Client: My target is the chi subunit of DNA polymerase III from Oleispira: MTDIDFYILSAQEPQQRLDFACRLVEKAYRSRCKVYVHFDSEIQAKTFDELLWSYRDNSFIPHGLVASDALEDNCPVHIGFGDQQPPHFDVLLNLATEIPSTFARHKRLLEIVIQQDAVLTSTRLHYKFYKERGYPINNIDMRISD

The starting design is a 75-residue minibinder: NPLSLAEKARVIDAIFDEALRRVRGEGAPFVPAFMEAYALIDERLGEEGLSSPGFKRFKQRYKEERERRRAAAAQ

Predicted structure:
Amino acid sequence: MTDIDFYILSAQEPQQRLDFACRLVEKAYRSRCKVYVHFDSEIQAKTFDELLWSYRDNSFIPHGLVASDALEDNCPVHIGFGDQQPPHFDVLLNLATEIPSTFARHKRLLEIVIQQDAVLTSTRLHYKFYKERGYPINNIDMRISD
Amino acid sequence: NPLSLAEKARVIDAIFDEALRRVRGEGAPFVPAFMEAYALIDERLGEEGLSSPGFKRFKQRYKEERERRRAAAAQ
């Protein structure tokens, strides 16, 4: 059964959510997990693809877009959107407003909450959805570290 | 440190070029070859190498090669 982690940040800006997402991807990658990162749109996916290259100067996290790079052997991180099929099922990092239909195939699912109305609304709906279906949820409250 | 920024860049470029030669000339898998290249840069040059302009160029060259491979696969 998919283990679900909710990271609850004090941050209010969407860019801070993306910066934290990069840190989670790196952490999972260093733990030798394959990571699928999911967005609502192609534009958002391409933006994160670029951000992950530049987020830390001395990092090298090989990654690609599902449509363009699915054929590269042993790529540890993929970024997709919409109804695209994840190429692997270790970790799903969900940054979309919808829960991907394949979510339950993943061993772990990560959600990131910031104090911005649109994200609060969508992630509350996600939390309710998982809780009502009996998924184990771990709440990781980062707000006290401010 | 004994190596200048220019010397670090030459080492990093040589490591990149060898990884690329293995991929294009010997059929080595693209992602693993460059993960090995990264590890070798870290081993030989450490944090100073990874923080250098030469390593920023390494990442840019990898990204350019990824774009070239995307274009080839789309044919």

Where does it sit?

Consultant: Mostly on target loops, spanning Arg56 to Leu65 and Glu72 to Pro76, with Tyr29, Glu50 and Trp53 contributed by helices. The binder meets them with its second, third and fourth helices. All structures and outcomes here are model predictions, untested by experiment. Each design is compared with the template, meaning the best design so far.

Client: What does V31I+F34V do to binding?

Consultant: It is predicted to weaken it. The binder's Val31 rests against target Pro62, Asn74 and Cys75, and the longer isoleucine loses Asn74. Val34 still touches target Phe60, but offers less surface than the phenylalanine ring. Either edit could be responsible.

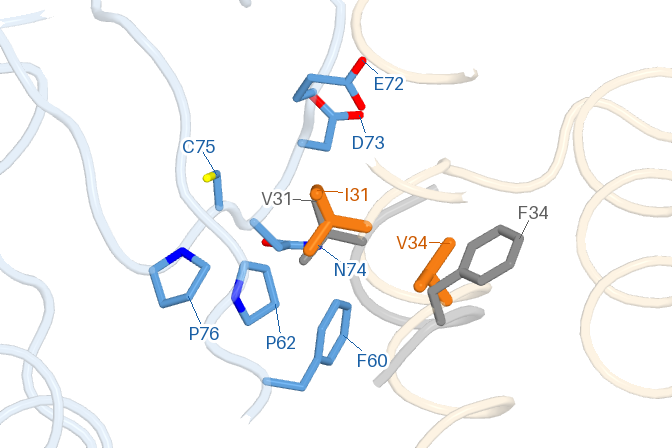
V31I+F34V near target Phe60, Pro62, Asn74 and Cys75, with old side chains gray, new ones orange and target residues blue. These views use one predicted model apiece and draw its polar contacts as dashes; the text follows the consensus of the predictions, so the two can differ.

Client: Does R10A+S51H make this a better binder?

Consultant: Yes, by prediction, and it becomes the template. Binder position 10, in the first helix, has no lasting target contact as arginine or alanine. In the third helix, Ser51 only grazes target Asn58, whereas histidine lies against it, though binder Lys56 loses touch with target Asp57. The fuller contact may explain the gain, but the edits aren't separated.

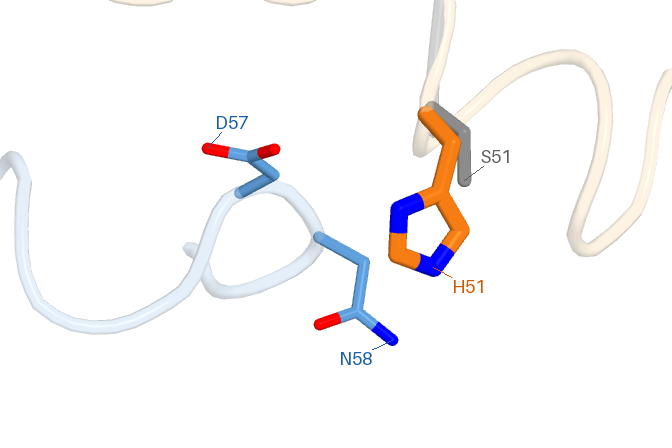
S51H beside target Asp57 and Asn58.

Client: What's the verdict on Y62H?

Consultant: Very unfavourable, with far weaker predicted binding. Tyr62, in the binder's fourth helix, nestles against target Trp53 and Phe60. With histidine, the binder has no reliable placement. A smaller, more polar ring probably covers those aromatic side chains poorly.

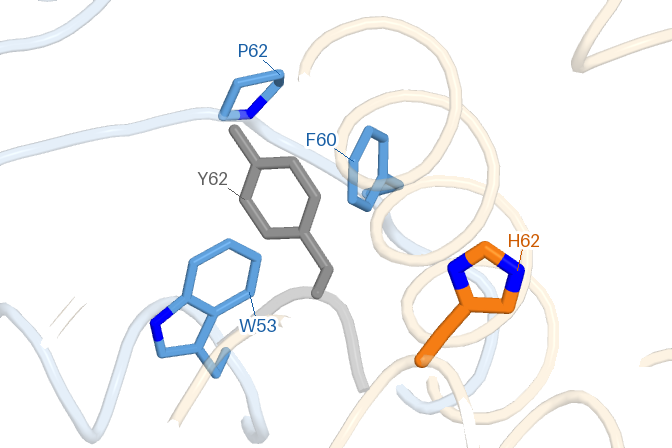
Y62H laid onto the earlier design's pose, by target Trp53, Phe60 and Pro62.

Client: How does F30R+L50S affect binding?

Consultant: Predicted binding weakens. The binder's Phe30 leans on target Glu72, and arginine makes a salt bridge there instead. Ser50 touches target Asn58, as leucine does, but the hydrogen bond to Asn58 now comes from binder His51 instead of Glu47. Binder Arg70 also leaves target Asp69. I can't apportion the loss, but the new salt bridge doesn't prevent it.

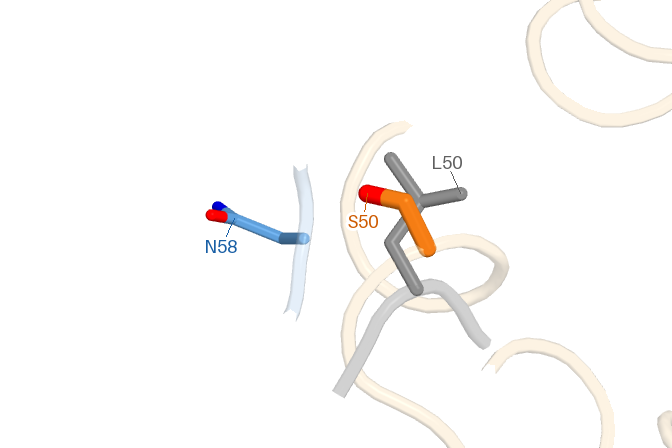
L50S next to target Asn58.

Client: Is Y38V an improvement?

Consultant: No, it is expected to bind less well. Tyr38, in the binder's second helix, both lies against target Phe60 and hydrogen-bonds to the backbone of target Asn58. Valine keeps only the Phe60 contact, and binder Phe34 loses its own hold on that ring. Binder His51 gains a hydrogen bond to Asn58, apparently too little to replace tyrosine's reach and hydroxyl.

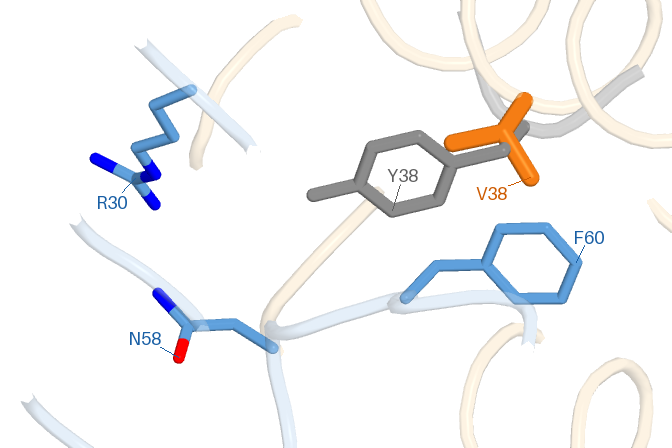
Y38V with target Arg30, Asn58 and Phe60.

Client: And the verdict on P32V?

Consultant: Neutral, with predicted binding about unchanged. Proline and valine at this second-helix position both touch target Asn74, so one compact nonpolar side chain seems as good as the other. The template keeps Pro32.

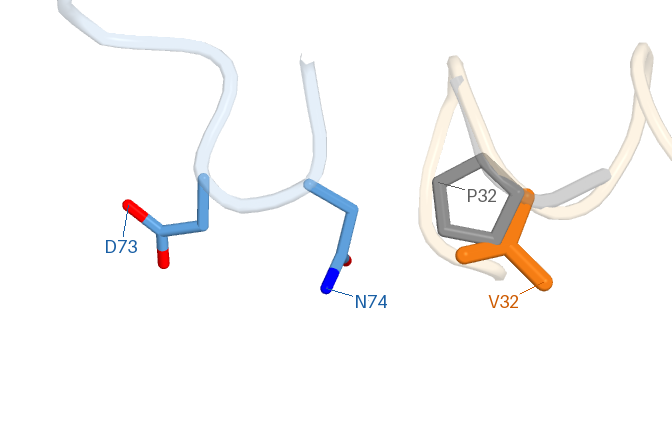
P32V near target Asp73 and Asn74.

Client: What does V31N do to binding?

Consultant: It weakens it in the model. Of valine's target partners, asparagine retains Pro62 but loses Asn74 and Cys75, and binder Arg70 slips off target Asp69. A polar amide seems ill suited to this niche. Isoleucine also sheds a contact here, so shape may matter as well.

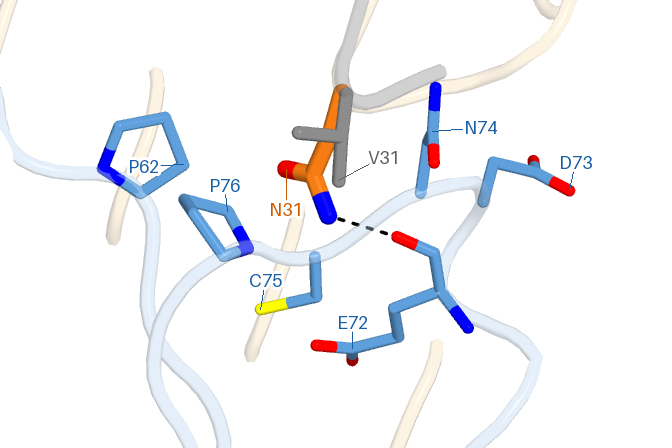
V31N among target Pro62, Asn74 and Cys75.

Client: Does M35E give a better binder?

Consultant: Yes, the prediction improves, and this is the new template. The binder's Met35 lies against target Tyr29 and Pro62. Glutamate preserves both contacts and adds a hydrogen bond to Tyr29, whose hydroxyl is a natural partner for a carboxylate. That probably accounts for the gain, which comes despite binder Arg70 losing target Asp69.

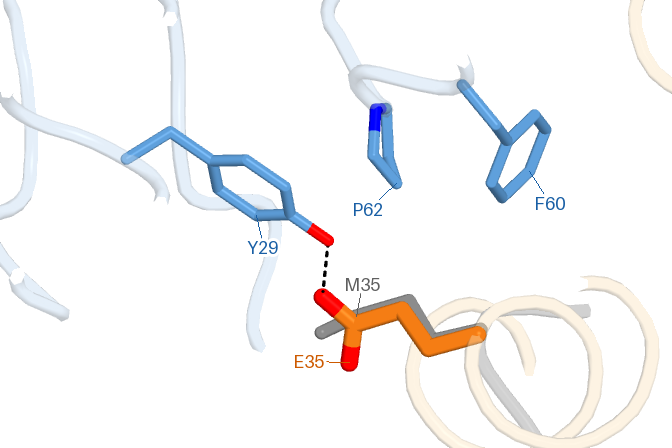
M35E beside target Tyr29, Phe60 and Pro62.

Client: What's your verdict on F34D+R69Q?

Consultant: Strongly unfavourable: modelled binding falls sharply, and no dependable pose emerges. In the template, binder Phe34 touches target Phe60, and binder Arg69 forms a salt bridge with target Glu72. The edits put a charge where a nonpolar ring was and remove a matched charge elsewhere. Either could be costly.

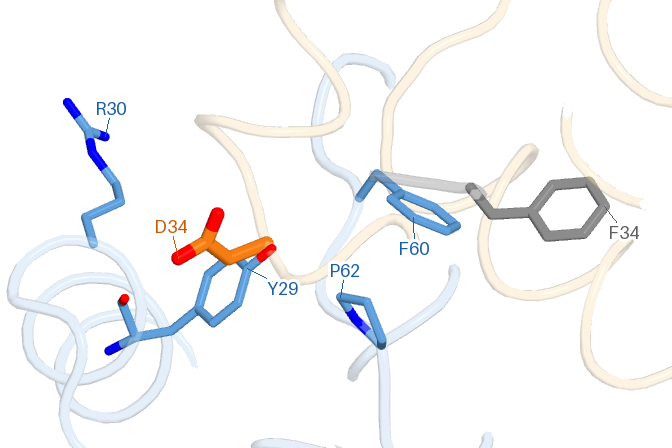
F34D laid onto the earlier design's pose, near target Tyr29, Arg30, Phe60 and Pro62.

Client: What does R66Q do?

Consultant: It strengthens predicted binding and joins the template. Arg66, in the binder's fourth helix, makes a salt bridge with target Asp49 and a hydrogen bond to the backbone of target His63. Glutamine's amide keeps the backbone bond while the salt bridge goes. That bridge appears dispensable, though the contacts don't explain the improvement.

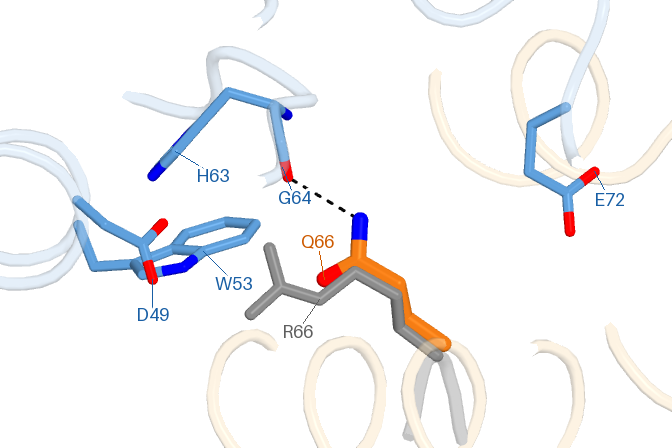
R66Q with target Asp49, Trp53 and His63.

Client: Does K63V make it a better binder?

Consultant: No, it is predicted to be much the same. The binder's Lys63 pairs with target Glu50 and rests on target Trp53, while valine keeps only the Trp53 contact. Salt bridges exposed to water often contribute little, which may be the case here. Lys63 stays.

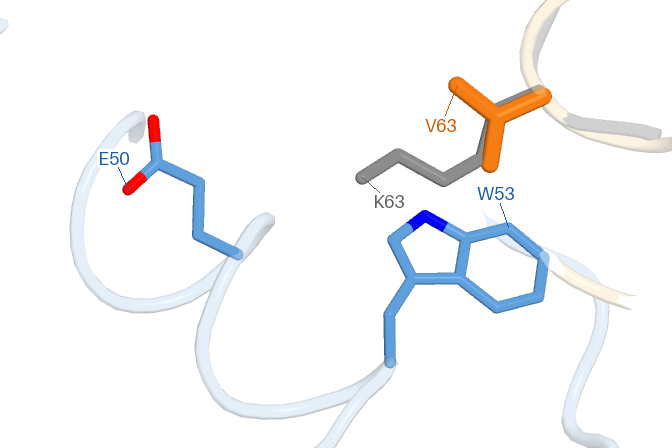
K63V by target Glu50 and Trp53.

Client: What's the verdict on K59G?

Consultant: Very unfavourable, with a large drop in predicted binding. Lys59 reaches from the binder's fourth helix to hydrogen-bond with the backbone of target Trp53, Arg56, Asp57 and Ser59. Its charged amino group suits a cluster of carbonyl oxygens. Glycine makes no stable target contact and may also loosen the helix.

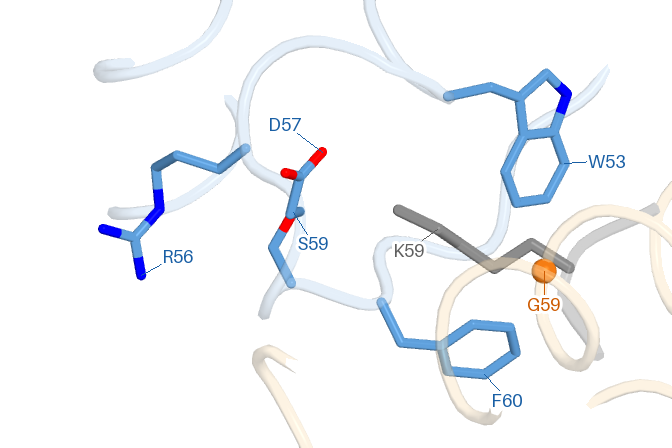
K59G facing target Trp53, Arg56, Asp57 and Ser59.

Client: What does P32E do to binding?

Consultant: Nothing notable; computed binding holds steady. Glutamate replaces proline's touch on target Asn74 with a hydrogen bond, perhaps no better than the ones both partners could make with water. With valine also neutral, this binder position looks tolerant. The template is unchanged.

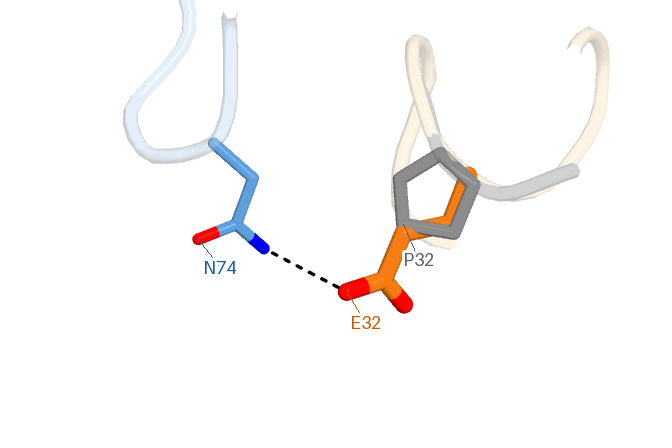
P32E next to target Asn74.

Client: Does F34N+Q66Y improve the binder?

Consultant: No, it is predicted to be far worse, and its placement becomes uncertain. The edits remove the binder's Phe34 ring from target Phe60 and substitute a bulky ring for the glutamine bonded to target His63. Every design replacing Phe34 so far fares worse, which suggests it matters, but each carries a second edit.

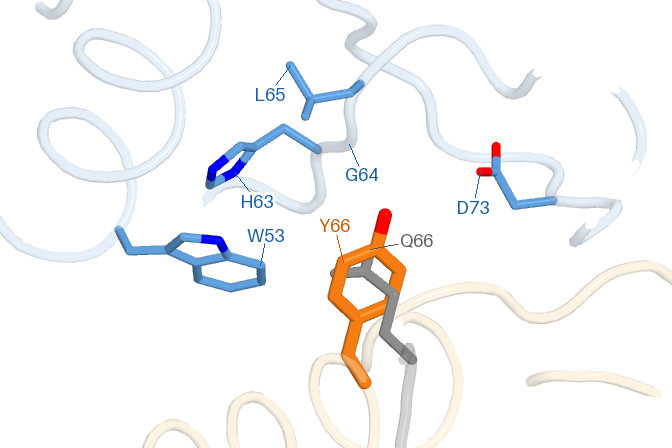
Q66Y near target Trp53, His63, Gly64 and Leu65.

Client: And your verdict on L50A?

Consultant: Unfavourable, with weaker binding expected. Alanine still touches target Asn58, but binder Glu47 loses its hydrogen bond to that residue, just as in the design with Ser50. Leucine's bulk may hold Asn58 in position for that bond.

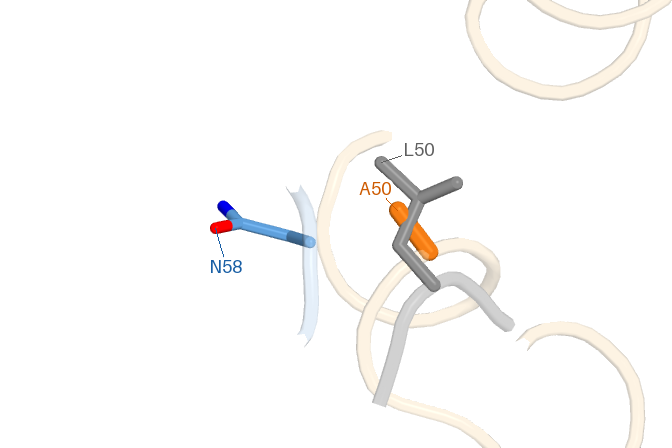
L50A beside target Asn58.

Client: What effect does R70L have?

Consultant: Little; predicted binding stays level. In this template, Arg70, near the end of the binder's last helix, only brushes target His63, Gly64 and Leu65. Leucine touches target Ala70 instead. This looks like an exchange of marginal contacts, and it isn't carried forward.

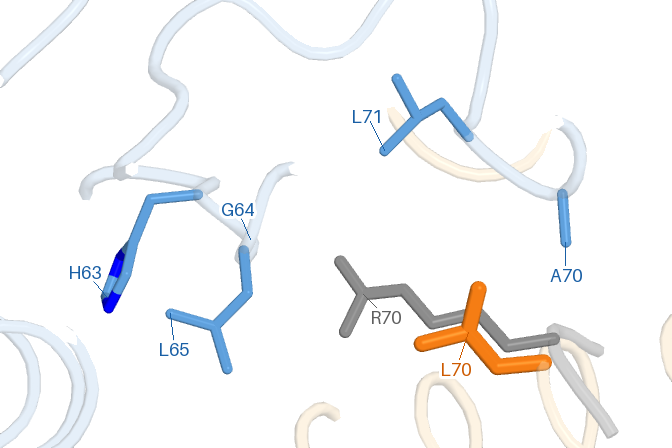
R70L with target His63, Gly64, Leu65 and Ala70.

Client: Is the binder better with F58Y?

Consultant: No, it's essentially no different in the model. Either ring at this fourth-helix position lies against target Phe60, and the added hydroxyl finds no target partner. The template retains Phe58.

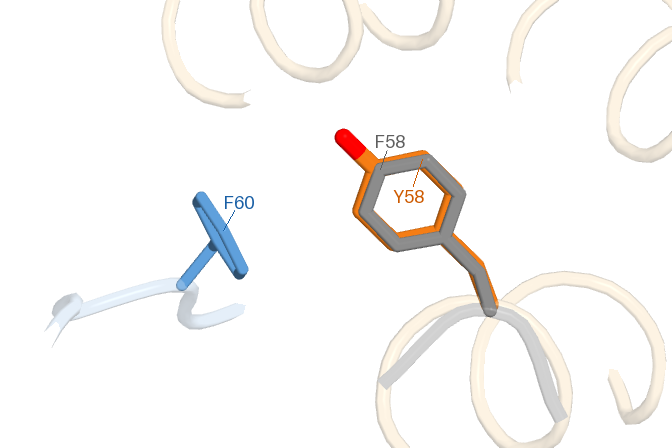
F58Y against target Phe60.

Client: What's the verdict on E35D+K59L?

Consultant: Strongly unfavourable, with much weaker predicted binding. The shorter Asp35 keeps the hydrogen bond to target Tyr29 and gains a salt bridge with target Arg32, but loses target Pro62. Leu59 touches target Phe60 and cannot make lysine's bonds to the loop backbone. Binder Phe30 and Pro32 also lose target Glu72 and Asn74, respectively. Given the glycine result, I suspect the missing lysine, though Asp35 may contribute.

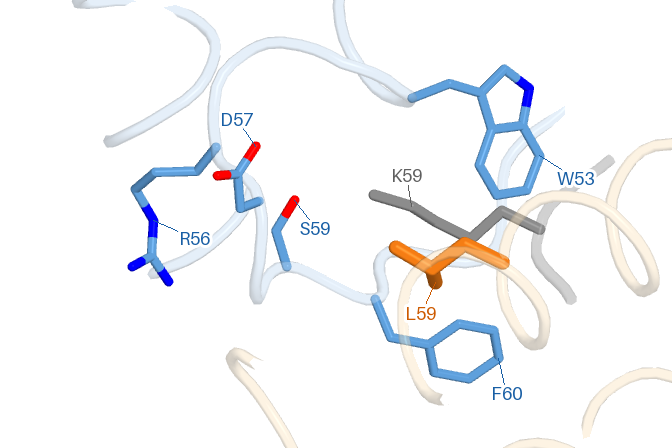
K59L by target Trp53, Arg56, Asp57, Ser59 and Phe60.

Client: What does K59M do to binding?

Consultant: It is predicted to weaken it, though less severely than glycine. Methionine is nearly as long as lysine and settles against target Trp53 and Phe60, but it has no amino group for the backbone hydrogen bonds. Nonpolar contact seems to make up only part of that loss.

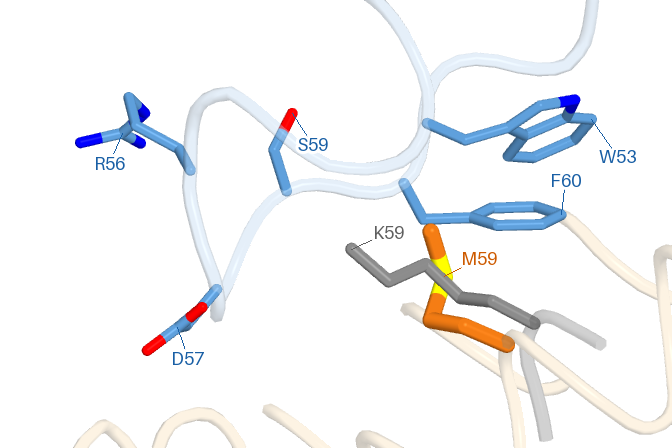
K59M near target Trp53, Arg56, Asp57, Ser59 and Phe60.

Client: Which design is best overall?

Consultant: The template carrying R10A+M35E+S51H+R66Q. It is predicted to bind far better than the starting design, with a confidently modelled interface. Its sequence is: NPLSLAEKAAVIDAIFDEALRRVRGEGAPFVPAFEEAYALIDERLGEEGLHSPGFKRFKQRYKEEQERRRAAAAQ

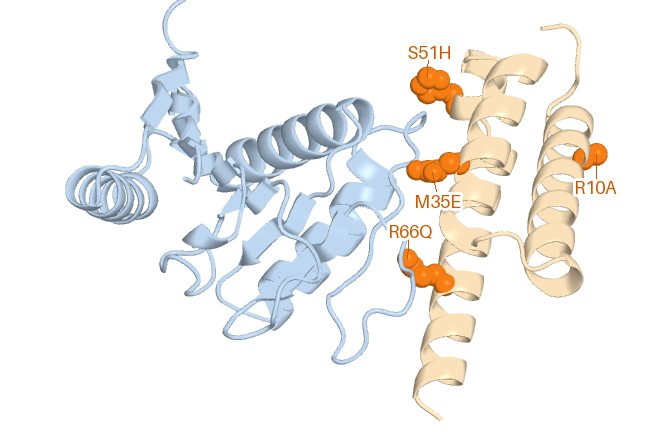
The whole final complex, with the target pale blue, the binder pale orange and side chains that differ from the start as orange spheres.

Client: So what does this target want from a binder?

Consultant: The predictions favour aromatic cover for its exposed rings, together with well-placed hydrogen bonds to its loops. On the binder, that means Lys59 for the target backbone between Trp53 and Ser59, Tyr62 against target Trp53 and Phe60, and Tyr38 linking Phe60 to the Asn58 backbone. Binder Phe34 probably belongs in that group, and position 58 accepts phenylalanine or tyrosine.

Around that core, they favour compact Val31 by target Pro62 and Cys75, Glu35 for target Tyr29, and Gln66 for the target's His63 backbone. Target Asn58 appears best served by bulky Leu50 alongside Glu47 and probably His51. Binder positions 32, 63 and 70 tolerate the replacements tried.

Avoid removing the amino group at binder position 59, shrinking Tyr38, Leu50 or Tyr62, or making position 31, and probably 34, polar. Don't rely on salt bridges alone, either: those to target Asp49 and Glu50 can go with no predicted loss of binding.